Substitutions in a nanobody directed at a heavy-metal-associated domain

The starting design was a 118-residue nanobody (VHH), modelled against a heavy-metal-associated domain-containing protein from Cytophagales, of which the sequence below may represent a single domain.

Target: MERTEATIEALQLKVKGMSCQAGCANGIDNMLKQQDGIVKSTTTFDSGTSEIQYDKSKISEKEIIGLIEKRGFKAELKKEGK

Starting design: QVQLVESGGGLVQAGGSLRLSCAASRSDSRLFSVGWYRQAPGKQRELVADILFFGDTNYADSVKGRFTIARDNAKNTAYLQMNSLKPEDTAVYYCNADLFGRADGGLWGQGTQVTVSS

Predicted structure:
């Protein structure tokens, strides 16, 4: 059984290159929820941010950024915490 | 079983203020995102305000400039400061929150009554 509270963290990414909420921002959230280790994400076109709750034992911040960048966006760390 | 507990409701005269609080019933159940909703008699439940973990907020147009949502992660609590209250703000106010480590959607509180007399 996983230790969810001990390994669960949150991060906020600045995301550039999105053109709308429905296609780009919601598309990032739909992709992220398919990845093992992502608990929840909220990507917002108007603010250009993605807030992500993840299990660091399963997926890293670098991997999350990489997944977003593979979709054609630029992502960088804005905040992190637990 | 974890629950959300709202408090701070009551009766207040128009122009007055109230502060609502929302806390998880268990100290090990950390709030992630939090929203306040309200339901007046005969109306559908509507979003009033929400706040994300890192502090980004959103407000219904009807409350902008009068209501402020805030959070204190150290106390595992979210607050709705309601100023310049109007009779049309009369409703049951509900807290809805996601918790850390839970992917099964948000929890709802039982609601707290706010009544604004004219």
């Amino acid at each position: 059984m996983e230790r969810t509270e001990a390994t669960i963290e949150a991060l906020q990414l600045k995301v550039k290159g999105m053109s709308c909420q429905a296609g780009c921002a919601n598309g990032i959230d739909n992709m992220l929820k398919q990845q093992d280790g992502i608990v929840k994400s909220t990507t917002t076109f108007d603010s250009g941010t993605s807030e992500i709750q993840y299990d660091k034992s399963k997926i890293s911040e670098k991997e999350i950024i990489g997944l977003i960048e593979k979709r054609g966006f630029k992502a960088e760390l804005k905040k992190e915490g637990k | 079983q974890v629950q959300l507990v709202e408090s701070g409701g009551g009766l207040v005269q128009a122009g007055g203020s109230l502060r609502l609080s929302c806390a998880a019933s268990r100290s090990d159940s950390r709030l992630f995102s939090v929203g306040w909703y309200r339901q007046a008699p005969g109306k559908q439940r509507e979003l009033v305000a929400d706040i994300l973990f890192f502090g980004d907020t959103n407000y219904a147009d009807s409350v902008k400039g009068r209501f402020t949502i805030a959070r204190d992660n150290a106390k595992n609590t979210a607050y709705l400061q309601m100023n310049s209250l109007k009779p049309e703000d009369t409703a049951v106010y509900y807290c809805n929150a996601d918790l850390f480590g839970r992917a099964d959607g948000g929890l709802w509180g039982q609601g707290t009554q706010v009544t604004v007399s004219s």

All structures were predicted, and the effect of each substitution was deduced from a computed assessment of the interface, with nothing measured. Numbering runs sequentially along each chain and follows no antibody scheme.

The nanobody lay mainly against the target's β-strands. In CDR1, R30 hydrogen-bonded to the backbone of target K82, and F32 rested on target A10 and Q53. In CDR2, L52, F53 and F54 gathered around target E51, while D56 hydrogen-bonded to target Q12. In CDR3, D98 formed a salt bridge with target K40, F100 covered target I8, E9, A10 and Q53, and the G101 backbone hydrogen-bonded to that same Q53. Each mutant, written as substitutions in the nanobody, was compared with the best sequence so far, called the working design.

The first mutant, F53L+G101T, had lower predicted affinity. F53 had lain against target A10, and its backbone and that of G101 had bonded to target E51 and Q53, respectively. The mutant could not be placed with confidence. Leucine lacks a flat ring and threonine restricts a backbone more than glycine does, so either might have disturbed these bonds.

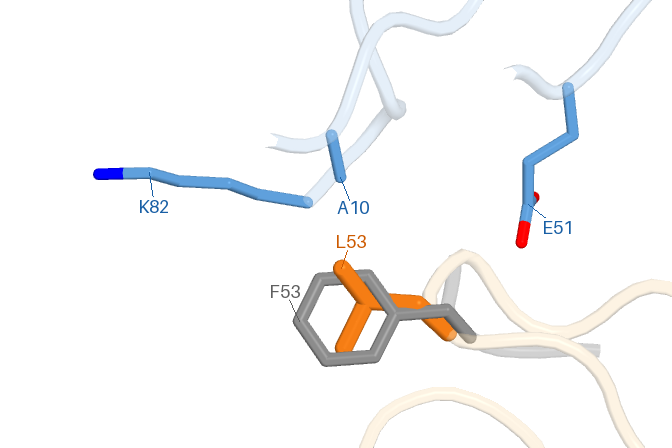
F53L beside target A10, E51 and K82, with the old side chain in gray, the new one in orange and target residues in blue. Each close-up shows one of several predicted models, with close polar atoms joined by dashes; the description keeps to bonds found in a majority of the models.

With F54M+R102L, the modelled interaction became much weaker, and no reliable pose emerged. The F54 ring had spread across target A10, L11, Q12, E51, K79 and E80, whereas R102 in CDR3 had only grazed target V39. Exchanging that broad ring for a flexible methionine was the likelier cause, although the pair did not separate the effects.

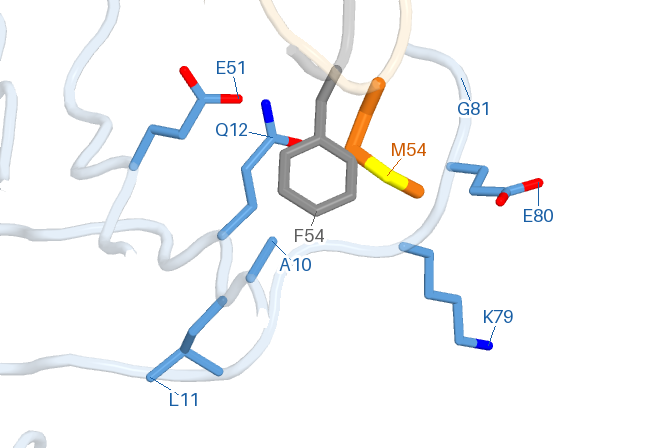
F54M among target A10, L11, Q12, E51 and K79 to G81.

F32H was expected to reduce affinity sharply. The phenylalanine had packed against target A10 and Q53, and with histidine the binding arrangement became uncertain. A smaller, more polar ring apparently could not fill this space in the same way.

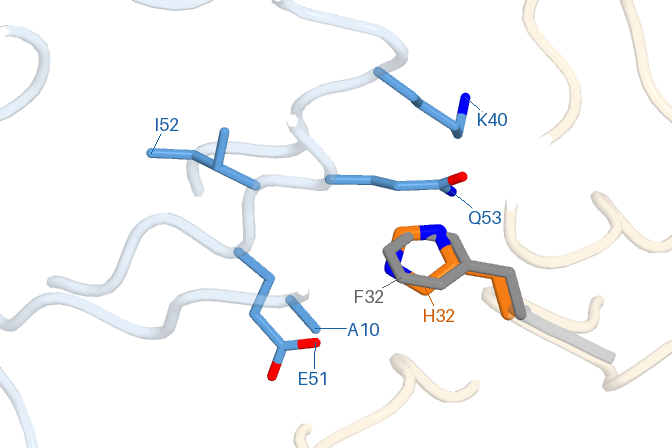
F32H near target A10, K40, E51 and Q53.

R102S+A103Y raised predicted affinity and became the working design. Both original CDR3 residues had merely brushed target V39. S102 remained peripheral, just reaching target V39 and Q53, but Y103 packed against the valine. An aromatic face over this hydrophobic side chain plausibly helped, though removing the arginine may also have contributed.

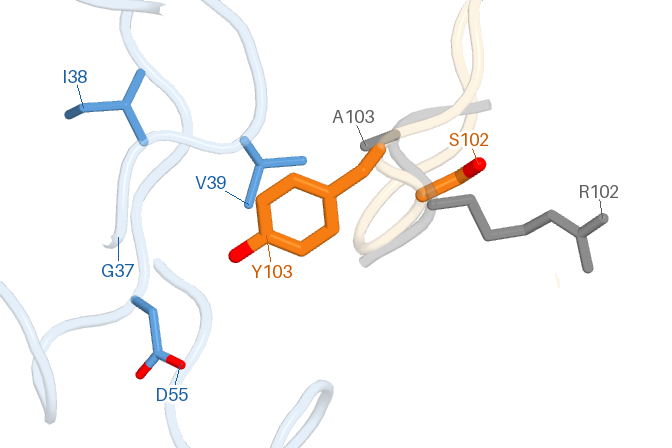
R102S+A103Y beside target G37, I38, V39 and D55.

The modelled interface deteriorated with S102L+Y103P. Leucine made the same glancing contacts as serine, while proline scarcely reached target V39, and nanobody F32 lost its packing on target A10. The result fitted a benefit from covering the valine, but proline could also have reshaped the loop.

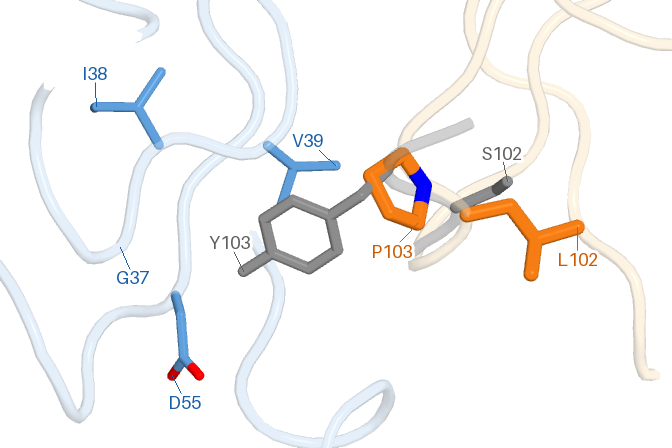
S102L+Y103P beside target G37, I38, V39 and D55.

D56Q+G101N was far inferior by the score. The original residues had hydrogen-bonded to target Q12 and Q53, and the mutant had no dependable pose in which to trace replacements. It both removed a negative charge from CDR2 and added a side chain where the CDR3 backbone met the target, leaving the cause unresolved.

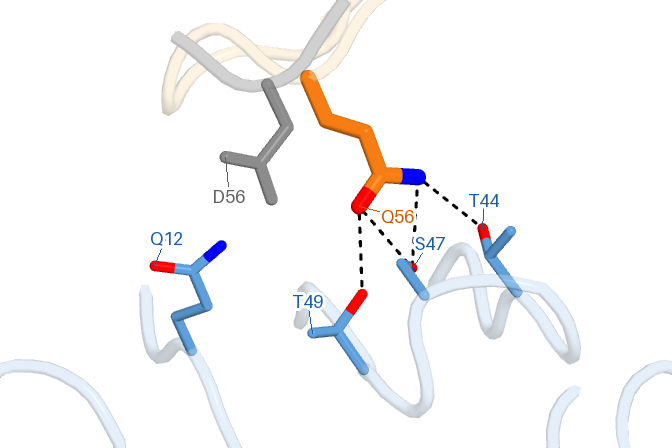
D56Q near target Q12, T44, S47 and T49.

Predicted affinity also fell steeply for L52Q+G101K, whose position on the target was uncertain. L52 had packed against target T42 and E51, a contact that polar glutamine might serve poorly. A long lysine in place of glycine might equally have crowded the backbone bond to target Q53.

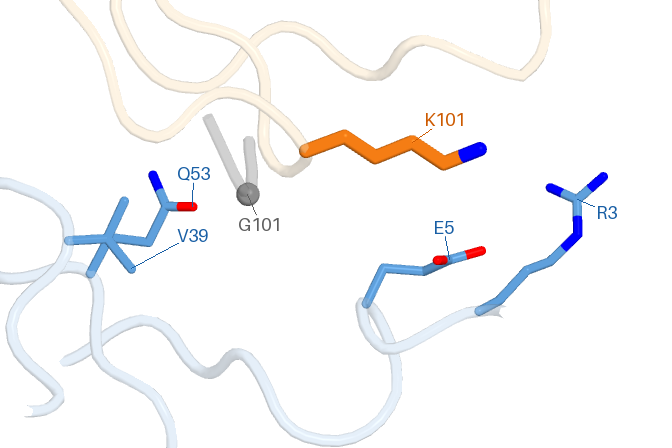
G101K near target R3, E5, V39 and Q53.

D98W+Y103M weakened the modelled interaction. W98 still lay against target K40 but, being uncharged, could not keep the salt bridge. M103 retained packing on target V39 and reached target R3, while nanobody F32 exchanged its contact with target A10 for one with K40. The added packing seemingly failed to compensate for the lost charge pair, the lost tyrosine ring or the altered seating of F32.

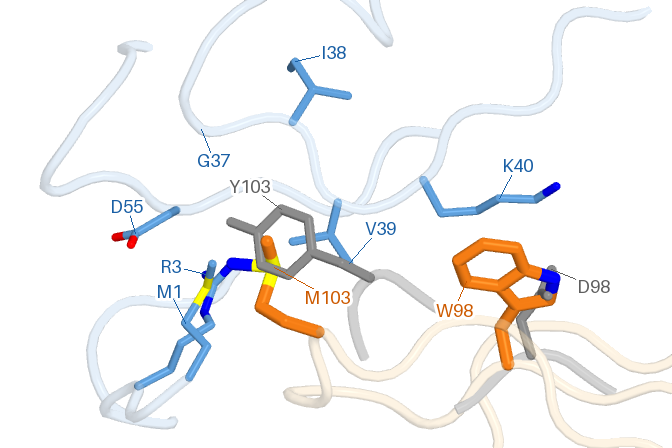
D98W+Y103M with target R3, V39, K40 and nearby residues.

F32I+F53N was expected to reduce affinity greatly, and gave no trustworthy pose. Both phenylalanines had rested on target A10, one from CDR1 and the other from CDR2. A branched isoleucine and a small, polar asparagine probably left this patch poorly covered, though their separate effects were unknown.

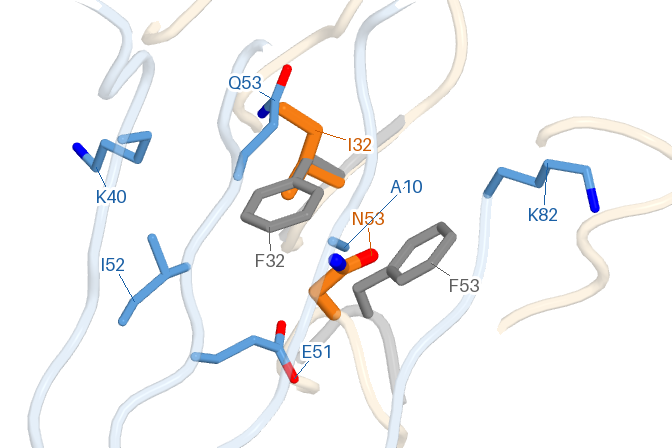
F32I+F53N, overlaid on the earlier design's pose, near target A10, E51, Q53 and K82.

F100W improved the modelled interface and was carried forward. Tryptophan kept the phenylalanine's contacts with target I8, E9, A10 and Q53 and extended to target E5 and K82. Because this was a single substitution, the gain belonged to position 100, where the larger indole ring presumably covered more of the strand surface.

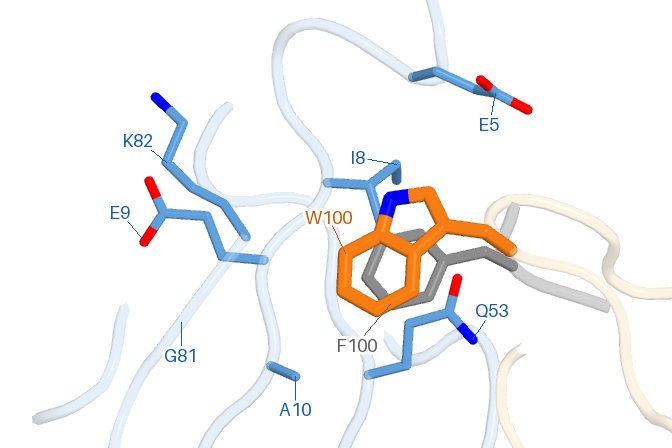
F100W among target E5, I8, E9, A10, Q53 and K82.

For L52F+D98G, predicted affinity was much lower and the pose was unreliable. Phenylalanine may have been too bulky for the leucine's place against target T42 and E51. Glycine, meanwhile, removed the charge that had paired with target K40 and may have loosened CDR3.

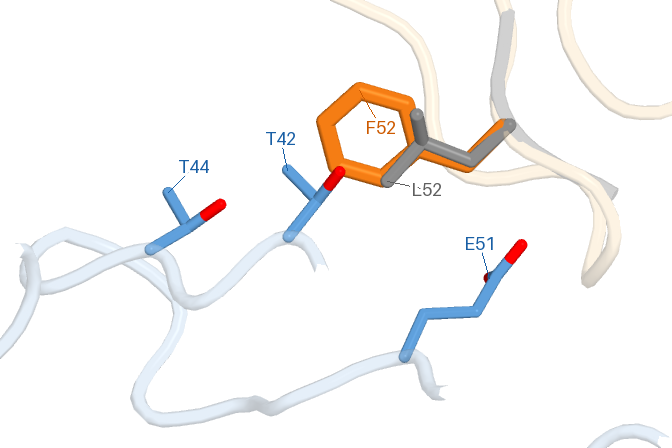
L52F, overlaid on the earlier design's pose, beside target T42, T44 and E51.

F32L made the modelled interaction far weaker. Although leucine is hydrophobic, no convincing complex formed without the ring that had lain on target A10 and Q53. Taken with F32H, this suggested that the site needed the size and flat shape of a six-membered aromatic ring.

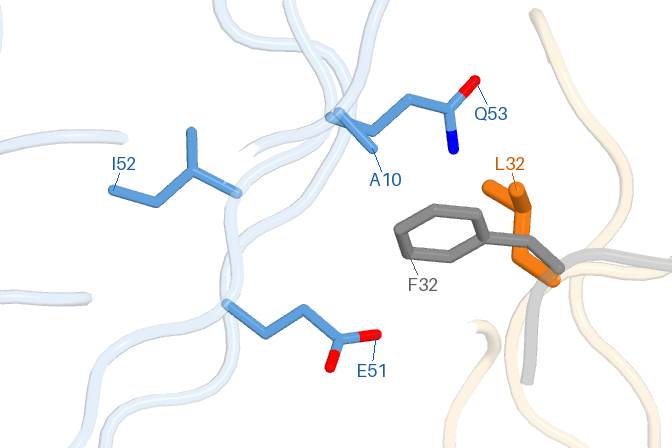
F32L, overlaid on the earlier design's pose, near target A10, E51, I52 and Q53.

F32I+Y103H was markedly inferior by the score and could not be positioned reliably. It replaced the CDR1 ring on target A10 and Q53 and put a smaller, more polar ring where Y103 had covered target V39. Given the earlier results at position 32, isoleucine might have been enough to explain the loss, so little could be concluded about histidine.

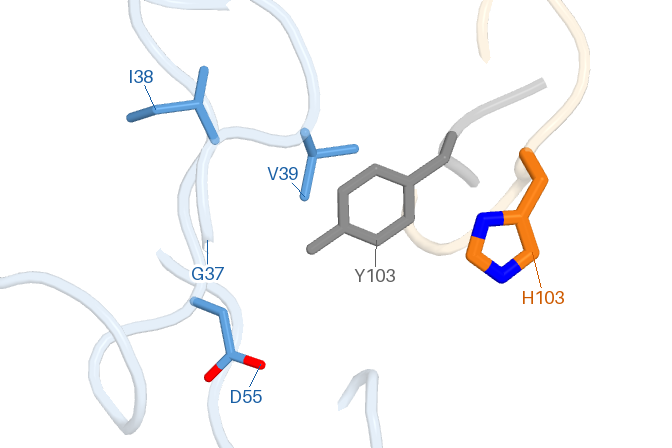
Y103H, overlaid on the earlier design's pose, beside target G37, I38, V39 and D55.

D56E left predicted affinity essentially unchanged and was not adopted. The longer acidic side chain gave up the hydrogen bond to target Q12 and bonded instead to target S47 and T49. One polar arrangement was apparently about as good as the other.

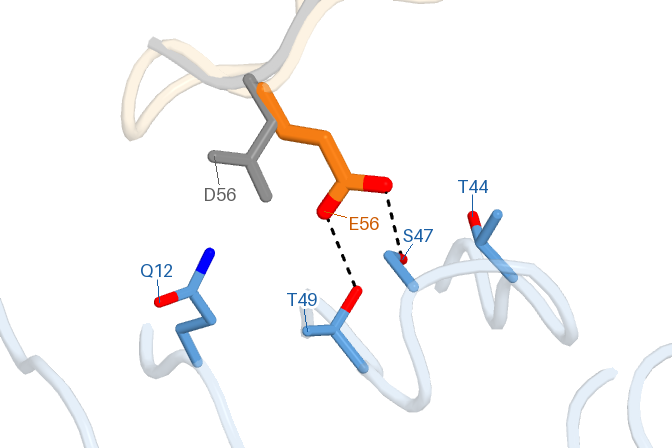
D56E among target Q12, T44, S47 and T49.

F32Y+D56E was expected to enhance affinity, and it became the working design. E56 again bonded to target S47 and T49. Y32 kept the packing on target Q53, no longer rested on A10, and both packed against and hydrogen-bonded to target E51. Since D56E alone had been neutral in the same background, the tyrosine probably supplied the gain, preserving the ring while adding a hydroxyl suited to a carboxylate.

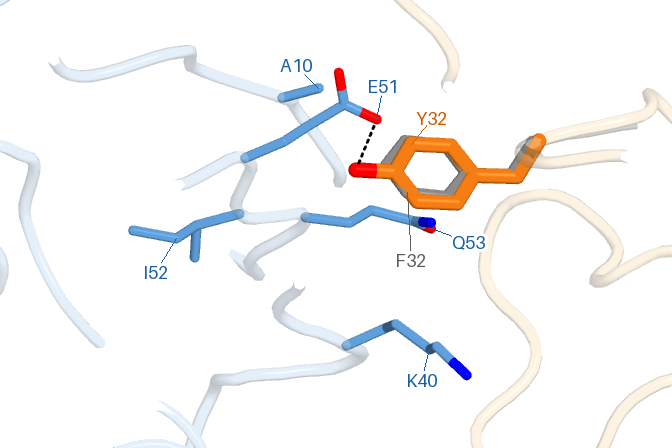
F32Y near target A10, K40, E51 and Q53.

The modelled interface deteriorated severely with R30K+Y32D, leaving no credible pose. Lysine might not have reproduced the arginine's bond to the backbone of target K82. Aspartate removed the ring and brought a negative charge toward target E51, making it the stronger suspect, although neither change was tested alone.

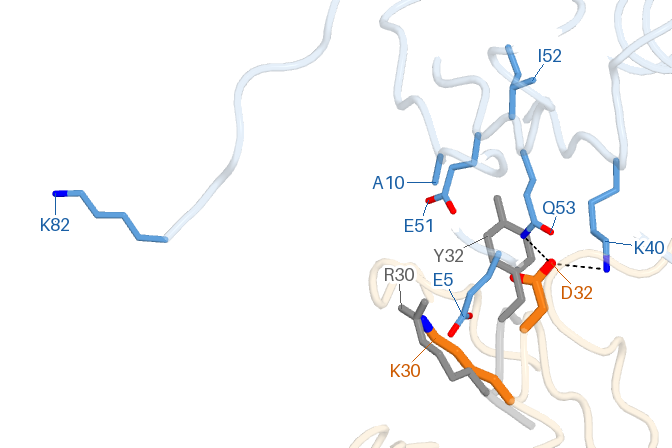
R30K+Y32D with target E51, Q53, K82 and nearby residues.

W100Y lowered predicted affinity drastically. The indole had spanned target I8, E9, A10, Q53 and K82, and the tyrosine mutant had no well-defined placement. Size alone was an insufficient explanation, because phenylalanine had supported a pose in earlier designs. The hydroxyl may have been poorly accommodated, but the contacts did not establish this.

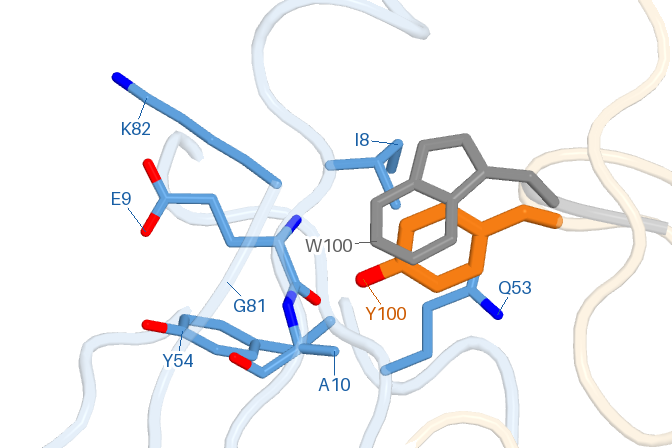
W100Y, overlaid on the earlier design's pose, near target I8, E9, A10, Q53 and K82.

With F54Q+G101L, the modelled interaction was much weaker and the pose again doubtful. Glutamine replaced a ring that lay between target A10 to Q12, E51 and K79 to G81, while leucine added bulk beside the backbone bond to target Q53. Either could have been disruptive.

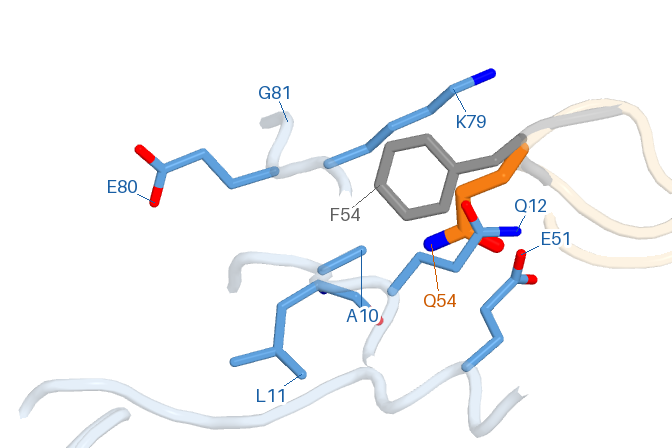
F54Q, overlaid on the earlier design's pose, among target A10, L11, Q12, E51 and K79 to G81.

E56S+Y103P was expected to reduce affinity substantially. The short serine lost the hydrogen bonds to target S47 and T49 and only skimmed target Q12, while proline again made little contact with target V39. Polar bonding in CDR2 and packing in CDR3 were thus lost together, and both probably mattered.

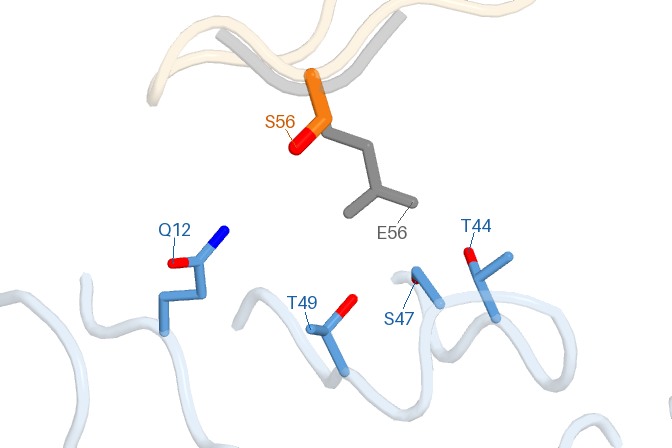
E56S near target Q12, T44, S47 and T49.

The best design overall carried F32Y+D56E+F100W+R102S+A103Y. Its predicted affinity was far higher than that of the starting design, and its interface was modelled with confidence.

Final design: QVQLVESGGGLVQAGGSLRLSCAASRSDSRLYSVGWYRQAPGKQRELVADILFFGETNYADSVKGRFTIARDNAKNTAYLQMNSLKPEDTAVYYCNADLWGSYDGGLWGQGTQVTVSS

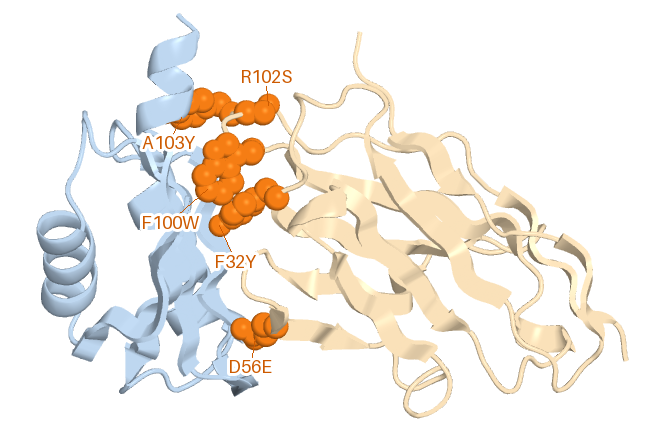
The final complex, with the target in pale blue, the nanobody in pale orange and side chains that differ from the start as orange spheres.

For this target, the predictions favored aromatic side chains across the strands, supported by hydrogen bonds and a salt bridge. The clearest preferences were tyrosine at nanobody position 32, meeting target E51 and Q53, and tryptophan at position 100, covering target I8 to A10, Q53 and K82. Tyrosine at 103 suited target V39, with serine beside it at 102, and either aspartate or glutamate at 56 found polar partners.

On the weaker evidence of paired substitutions, the predictions also favored keeping nanobody L52, F53 and F54 around target E51, D98 opposite target K40, R30 at the backbone of target K82, and glycine at 101, where the main chain bonded to target Q53. They argued against histidine or leucine at 32 and tyrosine at 100, each unfavorable alone, and more tentatively against isoleucine or aspartate at 32, proline at 103, and loss of the acidic side chains at 56 and 98.